Interviewer: The target is a DUF2513 domain-containing protein from Bacillota: MKLNPDCIRDILLAVEENTGYRKELQISRALPLPEQLQKYDFETVAYHAKQCIMAGLLVKGHPFLRVEIPIADLTPAGHDFLANIRADTNWNRVKQKAKSVGSESLSILIQIASQVITSMLTQLHGF

The starting binder is a nanobody, numbered sequentially: QVQLVESGGGSVQAGGSLRLSCVASGDTFSIIILGWFRQAPGKEREGVAALRVRDGKTYYADSVKGRFTVSLDNAKNTVYLQMNSLKPEDTALYYCAALAAVRGPSGSLILLAYWGQGTQVTVSA

The two are predicted to dock like this:
Amino acid sequence: MKLNPDCIRDILLAVEENTGYRKELQISRALPLPEQLQKYDFETVAYHAKQCIMAGLLVKGHPFLRVEIPIADLTPAGHDFLANIRADTNWNRVKQKAKSVGSESLSILIQIASQVITSMLTQLHGF
Amino acid sequence: QVQLVESGGGSVQAGGSLRLSCVASGDTFSIIILGWFRQAPGKEREGVAALRVRDGKTYYADSVKGRFTVSLDNAKNTVYLQMNSLKPEDTALYYCAALAAVRGPSGSLILLAYWGQGTQVTVSA
């Protein structure tokens, strides 16, 4: 499936809101998706959630019965990436830079997001 | 928010019995399934038994059918696991778990799993 960068950010936002101490998000075909994810079908969310887990942005949860996509938490890397892309202005710059280099892979989006924030800090402080 | 507290774990010889208890508190009306999971050292957490709150329908892993019984006391918000004919392979950390359907900020339902701290069950040969 082609990566949708906006689905990645929306998953990270949904996980941040719905996970905590001994509380895990259970994404299932059988129930409506969280608010942030309702614009996507289940297969799209499942694919992108698995990509986030493999990239080390999410902690895999414990499936309650046959729940397809259990998510326990954001990783420290997941929190850092989300912090860099939370604001729409930063996110739009990250996506534009990824398109200009011909890749919107998750690893490239993560790298560019860190560079965009570093570049903005350097311009503000003369770095 | 749902809190779960397990009790009743311990050590027993093979062939023995234990009864686990789990008290649910907080937003208990959102709970649709109450159940028991276990995790042995070096293994993934697995489902053992569950009960659907609406109608009392029960579910069991094949490895425990006929030996374990899950039940609910609605008045006490307490789910039980009666474990009979215990085997060394039943040795694990046992978790109480609740599956809740909760309304998010937009009013849509979302599915959340709540976990207890676990109670140790050790079965000696």

Designer: Every structure and outcome here is computed, and none is measured.

Interviewer: The first mutant carries Ser108Lys and Leu109Trp in the binder's CDR3. Ser108 hydrogen-bonds to target Gln38, and Leu109 grazes target Pro32. Do these changes impair binding?

Designer: Yes, predicted binding is greatly impaired, so the starting design remains the template. Lys108 rests against Gln38 without the hydrogen bond, and Trp109 only brushes target Pro32 and Leu33. The added bulk seems to find little to grip, though either change could be responsible.

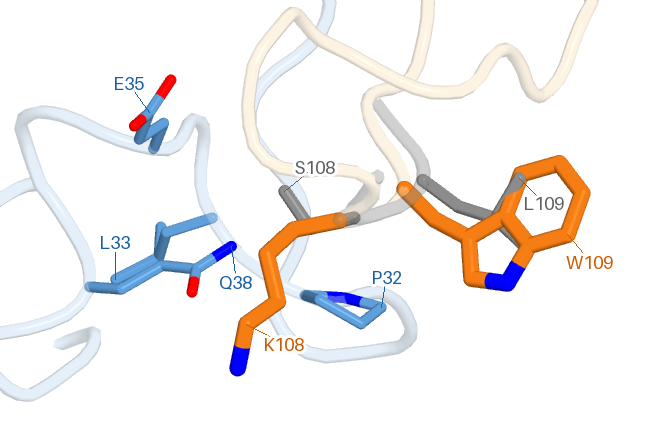
Ser108Lys and Leu109Trp near target Pro32 and Gln38, with old side chains gray, new ones orange and target residues blue. Dashes in these pictures mark polar contacts in a single prediction; the discussion ignores those that don't recur across predictions.

Interviewer: Also in CDR3, Ala97 lies against target Phe64 and Ala98 just reaches it. How would you describe the impact of Ala97Val with Ala98Arg?

Designer: Negative, most likely, so the template stays. Val97 still meets Phe64, while Arg98 finds no stable partner on the target. Larger residues may disturb the base of the loop.

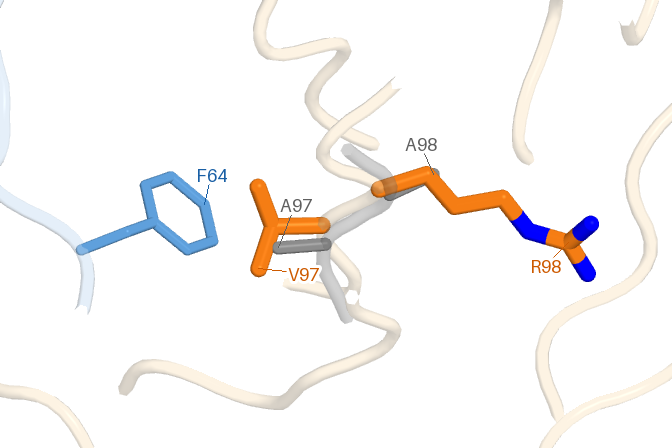
Ala97Val and Ala98Arg with target Phe64.

Interviewer: Binder Pro105 skims Glu35 on a target helix, and Ser106 sits against it. In deciding what to keep, should we expect Pro105Ile with Ser106Thr to bind worse than the template?

Designer: No, it should bind about the same, and is not carried forward. Ile105 has no lasting target contact, but Thr106 stays against Glu35, plausibly because it keeps serine's hydroxyl and adds little bulk.

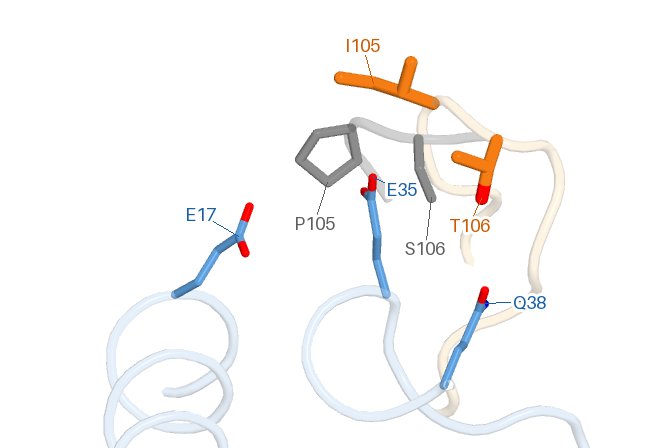
Pro105Ile and Ser106Thr near target Glu17, Glu35 and Gln38.

Interviewer: In CDR3, Leu111 and Ala113 form backbone hydrogen bonds with target strand residues Gln26 and Glu24, respectively. Both touch Gln26, while Leu111 also meets target Leu31 and Ala113 target Phe64. Is Leu111Gly with Ala113Ser a gain, a loss or neutral?

Designer: A predicted gain, and our new template. The strand pairing survives, Gly111 adds a backbone bond to target Pro32, and Ser113 adds a hydrogen bond to Gln26. Binder Ser106 now bonds to target Glu35, although Ser108 and Trp115 lose their bonds to target Gln38 and Glu24. Glycine may let the backbone settle closer while serine satisfies a polar neighbor, but their contributions cannot be separated.

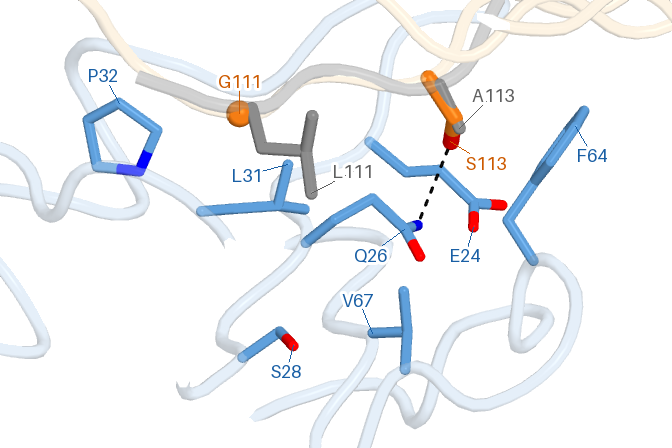
Leu111Gly and Ala113Ser beside target Glu24, Gln26, Pro32 and Phe64.

Interviewer: Ile33 in CDR1 contacts target Phe64 and Leu65, and Ala50 in CDR2 lightly touches Leu65. Do Ile33Leu and Ala50Gly impair binding?

Designer: No, predicted binding is left about intact, and we keep the template. The binder's Leu33 preserves both hydrophobic contacts, and Gly50 gives up one that was probably marginal.

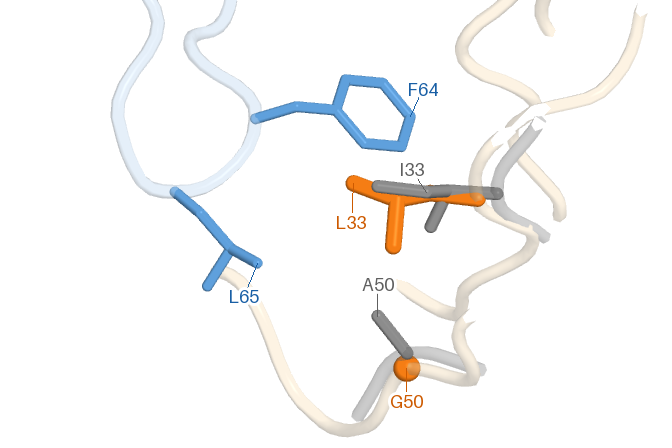
Ile33Leu and Ala50Gly with target Phe64 and Leu65.

Interviewer: Binder Pro105 now lies against target Glu17, Ser106 bonds to target Glu35, and Ser113 to target Gln26 and Glu24. What is the impact of Pro105Tyr, Ser106Asp and Ser113Gly together?

Designer: Strongly negative, most likely, so they are dropped. Tyr105 hardly reaches Glu17, Asp106 leaves Glu35 for target Gln38, and Gly113 keeps only the backbone bond to Glu24. Binder Gly111 also loses target Pro32. Repulsion between Asp106 and Glu35 and the missing hydroxyl at 113 could both contribute.

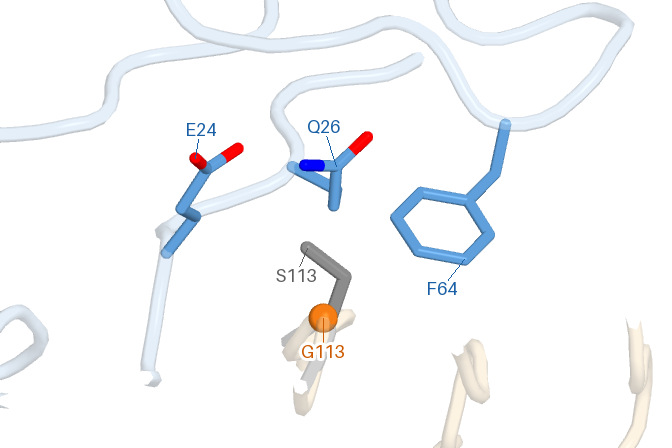
Ser113Gly beside target Glu24, Gln26 and Phe64.

Interviewer: Binder Gly111 bonds to the backbone of target Gln26 and Pro32, and Ser113 to Glu24 and Gln26. Should Gly111Leu with Ser113Lys bind worse than the template?

Designer: Yes, the prediction is worse, and the template stands. Lys113 gains a salt bridge to Glu24 and a bond to the backbone of target His62, but loses the bond to Gln26. Leu111 regains target Leu31 and forfeits the Pro32 bond, and other CDR3 contacts slip. The salt bridge apparently cannot make up for a less snug loop.

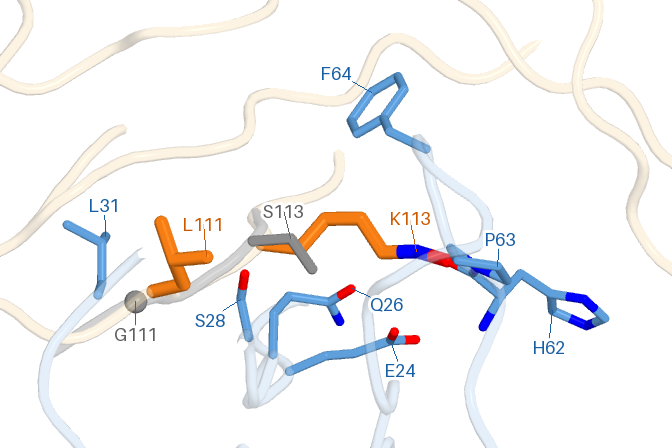
Gly111Leu and Ser113Lys among target Glu24, Gln26, Leu31 and His62.

Interviewer: Neither Ala101 nor Val102 in CDR3 touches the target consistently. How would you label Ala101Val with Val102Pro: gain, loss or neutral?

Designer: A computed gain, so this becomes the template. Val101 reaches target Pro32, a natural partner for a small hydrophobic side chain. Pro102 stays off the target but might stiffen the loop, so either could be helping.

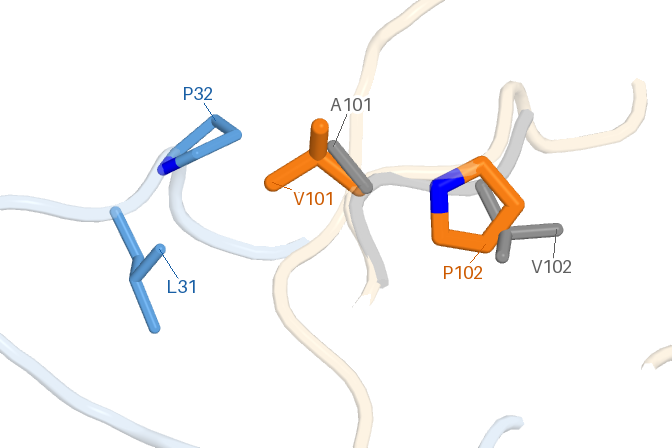
Ala101Val and Val102Pro near target Leu31 and Pro32.

Interviewer: Tyr59 in CDR2 has no persistent target contact in this template, and Ser113 bonds to target Glu24 and Gln26. Do Tyr59Asp and Ser113Tyr impair binding?

Designer: Yes, severely in the prediction, and neither is kept. Asp59 forms a salt bridge with target Arg66, and Tyr113 spreads over target Glu24, Gln26, His62 and Phe64. Yet the hydrogen bond from 113 to Gln26 goes, binder Trp115 leaves His62, and Gly111 loses target Pro32. The large ring may be displacing its neighbors.

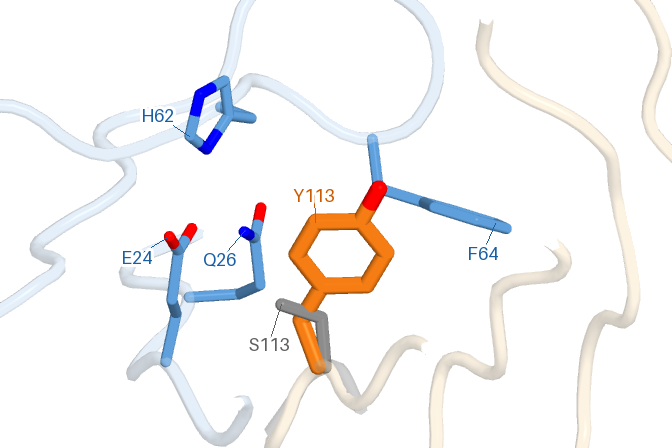
Ser113Tyr among target Glu24, Gln26, His62 and Phe64.

Interviewer: Binder Ile33 touches target Phe64 and Leu65, Val101 touches Pro32, and Leu112 in CDR3 touches Leu25 on the target strand. What impact do Ile33Val, Val101Ala and Leu112Arg have?

Designer: Very negative, most likely, so the template holds. No reliable bound arrangement emerges, leaving no contacts to interpret. Shrinking two hydrophobic side chains and charging another could all play a part.

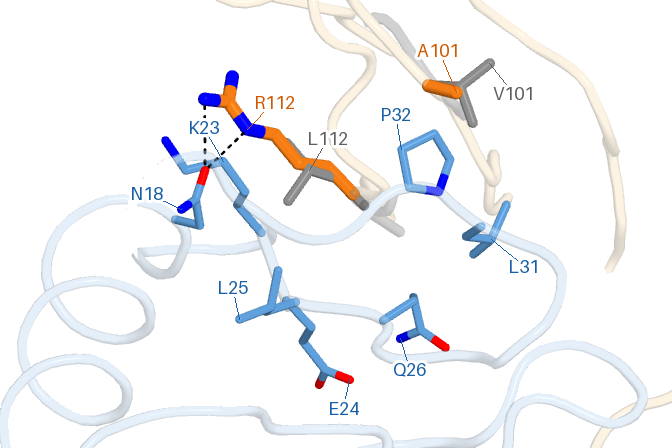
Val101Ala and Leu112Arg with target Lys23, Leu25 and Pro32.

Interviewer: With binder Leu112 against target Leu25, and Ser113 bonded to target Glu24 and Gln26, should Leu112Thr with Ser113Glu bind worse?

Designer: Yes, it should bind far worse, and is set aside. The prediction cannot place this binder with confidence. Threonine may cover Leu25 poorly, and glutamate might repel Glu24, but that is chemical reasoning alone.

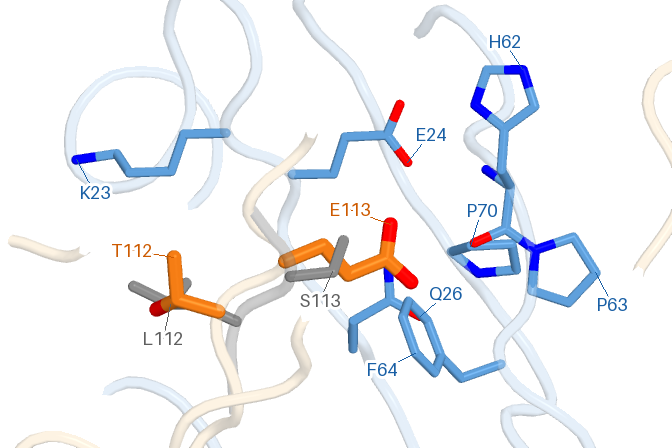
Leu112Thr and Ser113Glu, laid onto the earlier design's pose, near target Lys23, Glu24 and Gln26.

Interviewer: In CDR3, Leu99 contacts target Gln26 and Phe64, and Leu112 contacts target Leu25. Gain, loss or neutral for Leu99Trp with Leu112Arg?

Designer: A large predicted loss, so the template is unchanged. Trp99 extends to target Leu31 and Val67, but binder Val101, Leu109 and Gly111 all lose target Pro32. Arg112 abandons Leu25, bonds to target Asn18 and sits close to the positive charge of target Lys23. Crowding, repulsion or both may shift the loop.

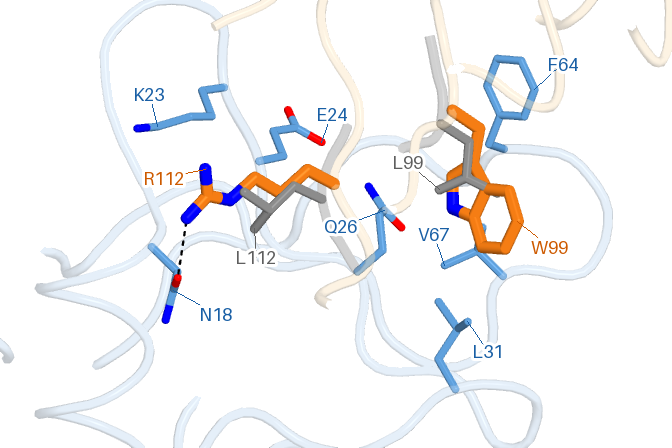
Leu99Trp and Leu112Arg among target Asn18, Lys23, Gln26 and Phe64.

Interviewer: Ile32 in CDR1 only grazes target Leu31, as Ser108 now does target Gln38. Do Ile32Leu and Ser108Gln impair binding?

Designer: No, predicted binding stays about level, and we stay with the template. Leu32 remains peripheral, while Gln108 reaches far enough to hydrogen-bond with Gln38. That bond seems to be worth little, perhaps because water can serve as well.

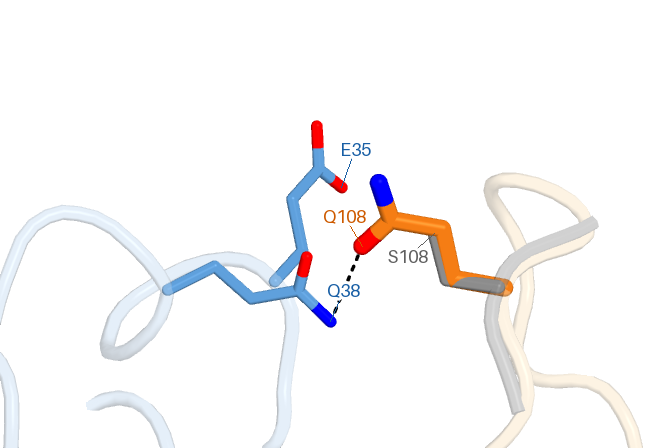
Ser108Gln near target Glu35 and Gln38.

Interviewer: Binder Gly111 and Ser113 bond to the target strand at Gln26 and Glu24, and Gly111 also to Pro32. How would you describe the impact of Gly111Gln with Ser113Asp?

Designer: Heavily negative, most likely, and both are discarded. There is no trustworthy model of the complex to explain it. Glutamine may crowd the space glycine leaves, and aspartate would again put an acid beside Glu24.

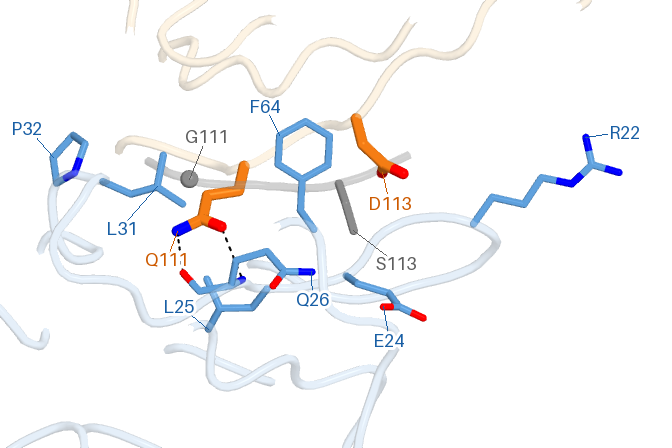
Gly111Gln and Ser113Asp with target Glu24, Gln26 and Pro32.

Interviewer: Binder Leu112 meets target Leu25, Ser113 bonds to Glu24 and Gln26, and Tyr114 lies along target Lys23. Should a mutant with Leu112Arg, Ser113Thr and Tyr114Ser bind worse?

Designer: Yes, it is expected to bind much worse, so we retain the template. Thr113 preserves serine's bonds, which casts suspicion on its neighbors. Arg112 again trades Leu25 for a like charge at Lys23, and Ser114 scarcely reaches target Arg22 and Lys23. Gly111 loses its bond to target Pro32 as well.

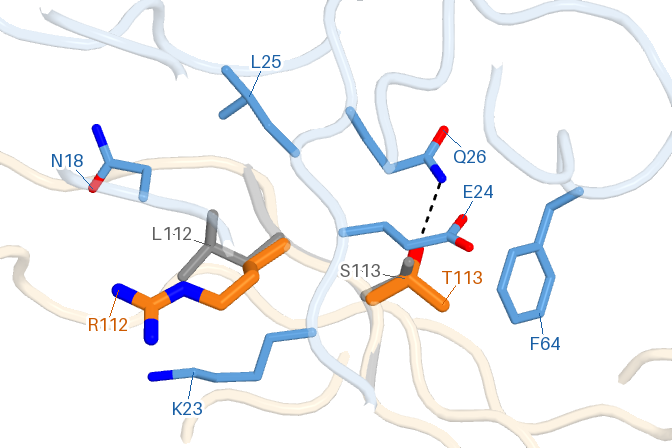
Leu112Arg and Ser113Thr beside target Lys23, Leu25 and Gln26.

Interviewer: Binder Ala98 brushes target Phe64, and Gly111 bonds to target Gln26 and Pro32. Which label fits Ala98Val with Gly111Leu: gain, loss or neutral?

Designer: A predicted loss, and the template stays. Val98 still only brushes Phe64. Leu111 touches target Leu31 but gives up the Pro32 bond, while binder Val101 and Leu109 leave Pro32 and Ile110 leaves target Pro34. A side chain at 111 probably holds the loop away from these prolines, though Val98 may contribute.

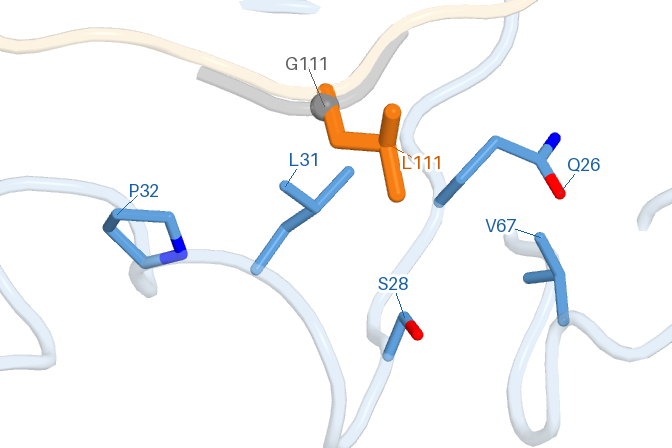
Gly111Leu near target Gln26, Leu31 and Pro32.

Interviewer: Binder Ile33 contacts target Phe64 and Leu65, Tyr59 has no regular partner, and Ile110 in CDR3 touches target Asn18 and Pro34. Do Ile33Phe, Tyr59Leu and Ile110Val impair binding?

Designer: No, they improve predicted binding and are carried forward. Phe33 keeps both partners, Leu59 just reaches Leu65, and Val110 keeps Pro34 but releases Asn18. Binder Leu112 now also meets Asn18 and target Lys23, and framework Gln117 bonds to target Arg22. An aromatic ring may suit Phe64, and valine may make room for Leu112, but no single change can take the credit.

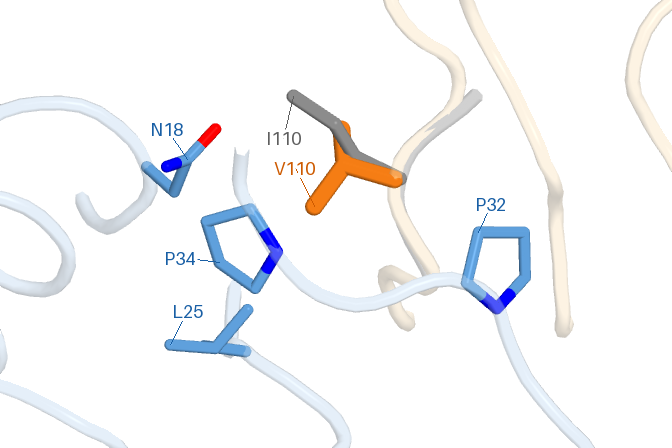
Ile110Val among target Asn18, Leu25, Pro32 and Pro34.

Interviewer: Which design comes out best overall?

Designer: That last mutant, which combines Ile33Phe, Tyr59Leu, Ala101Val, Val102Pro, Ile110Val, Leu111Gly and Ala113Ser. It is predicted to bind far better than the start, with a confidently modelled interface.

Its sequence is: QVQLVESGGGSVQAGGSLRLSCVASGDTFSIIFLGWFRQAPGKEREGVAALRVRDGKTLYADSVKGRFTVSLDNAKNTVYLQMNSLKPEDTALYYCAALAVPRGPSGSLVGLSYWGQGTQVTVSA

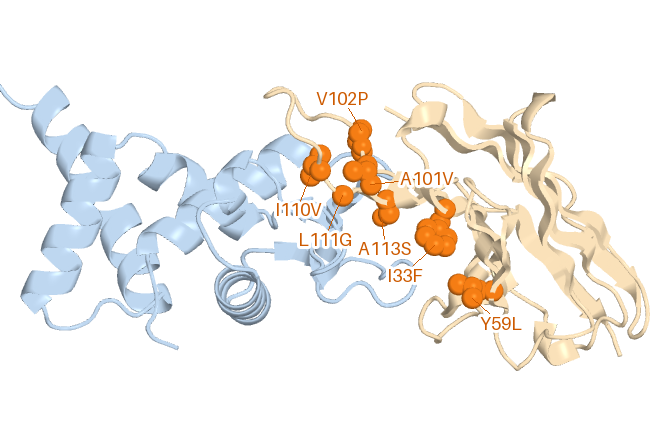
The final complex, with the target pale blue, the binder pale orange and side chains that differ from the start as orange spheres.

Interviewer: What does this target want from a binder?

Designer: The predictions favor backbone pairing of binder positions 111, 113 and 115 with target Gln26, Glu24 and Arg22. Along that stretch they favor glycine at 111, leucine at 112 against target Leu25, and a small hydroxyl at 113 for Gln26, with Tyr114 and Trp115 retained against target Lys23 and His62.

They also favor hydrophobic cover on either side. Binder Phe33, Phe37, Ala97 and Leu99 surround target Phe64, while Val101, Leu109 and Val110 meet target Pro32 and Pro34. Binder Ser106 supplies a small polar partner for target Glu35, and conservative swaps at the edges look tolerated.

They disfavor mutants with a side chain restored at 111, arginine or threonine at 112, or an acidic or bulky residue at 113. Because the changes always come in groups, these are patterns rather than isolated effects. An added salt bridge or larger ring does not rescue predicted binding when the loop loses its close fit around target Gln26 and Pro32.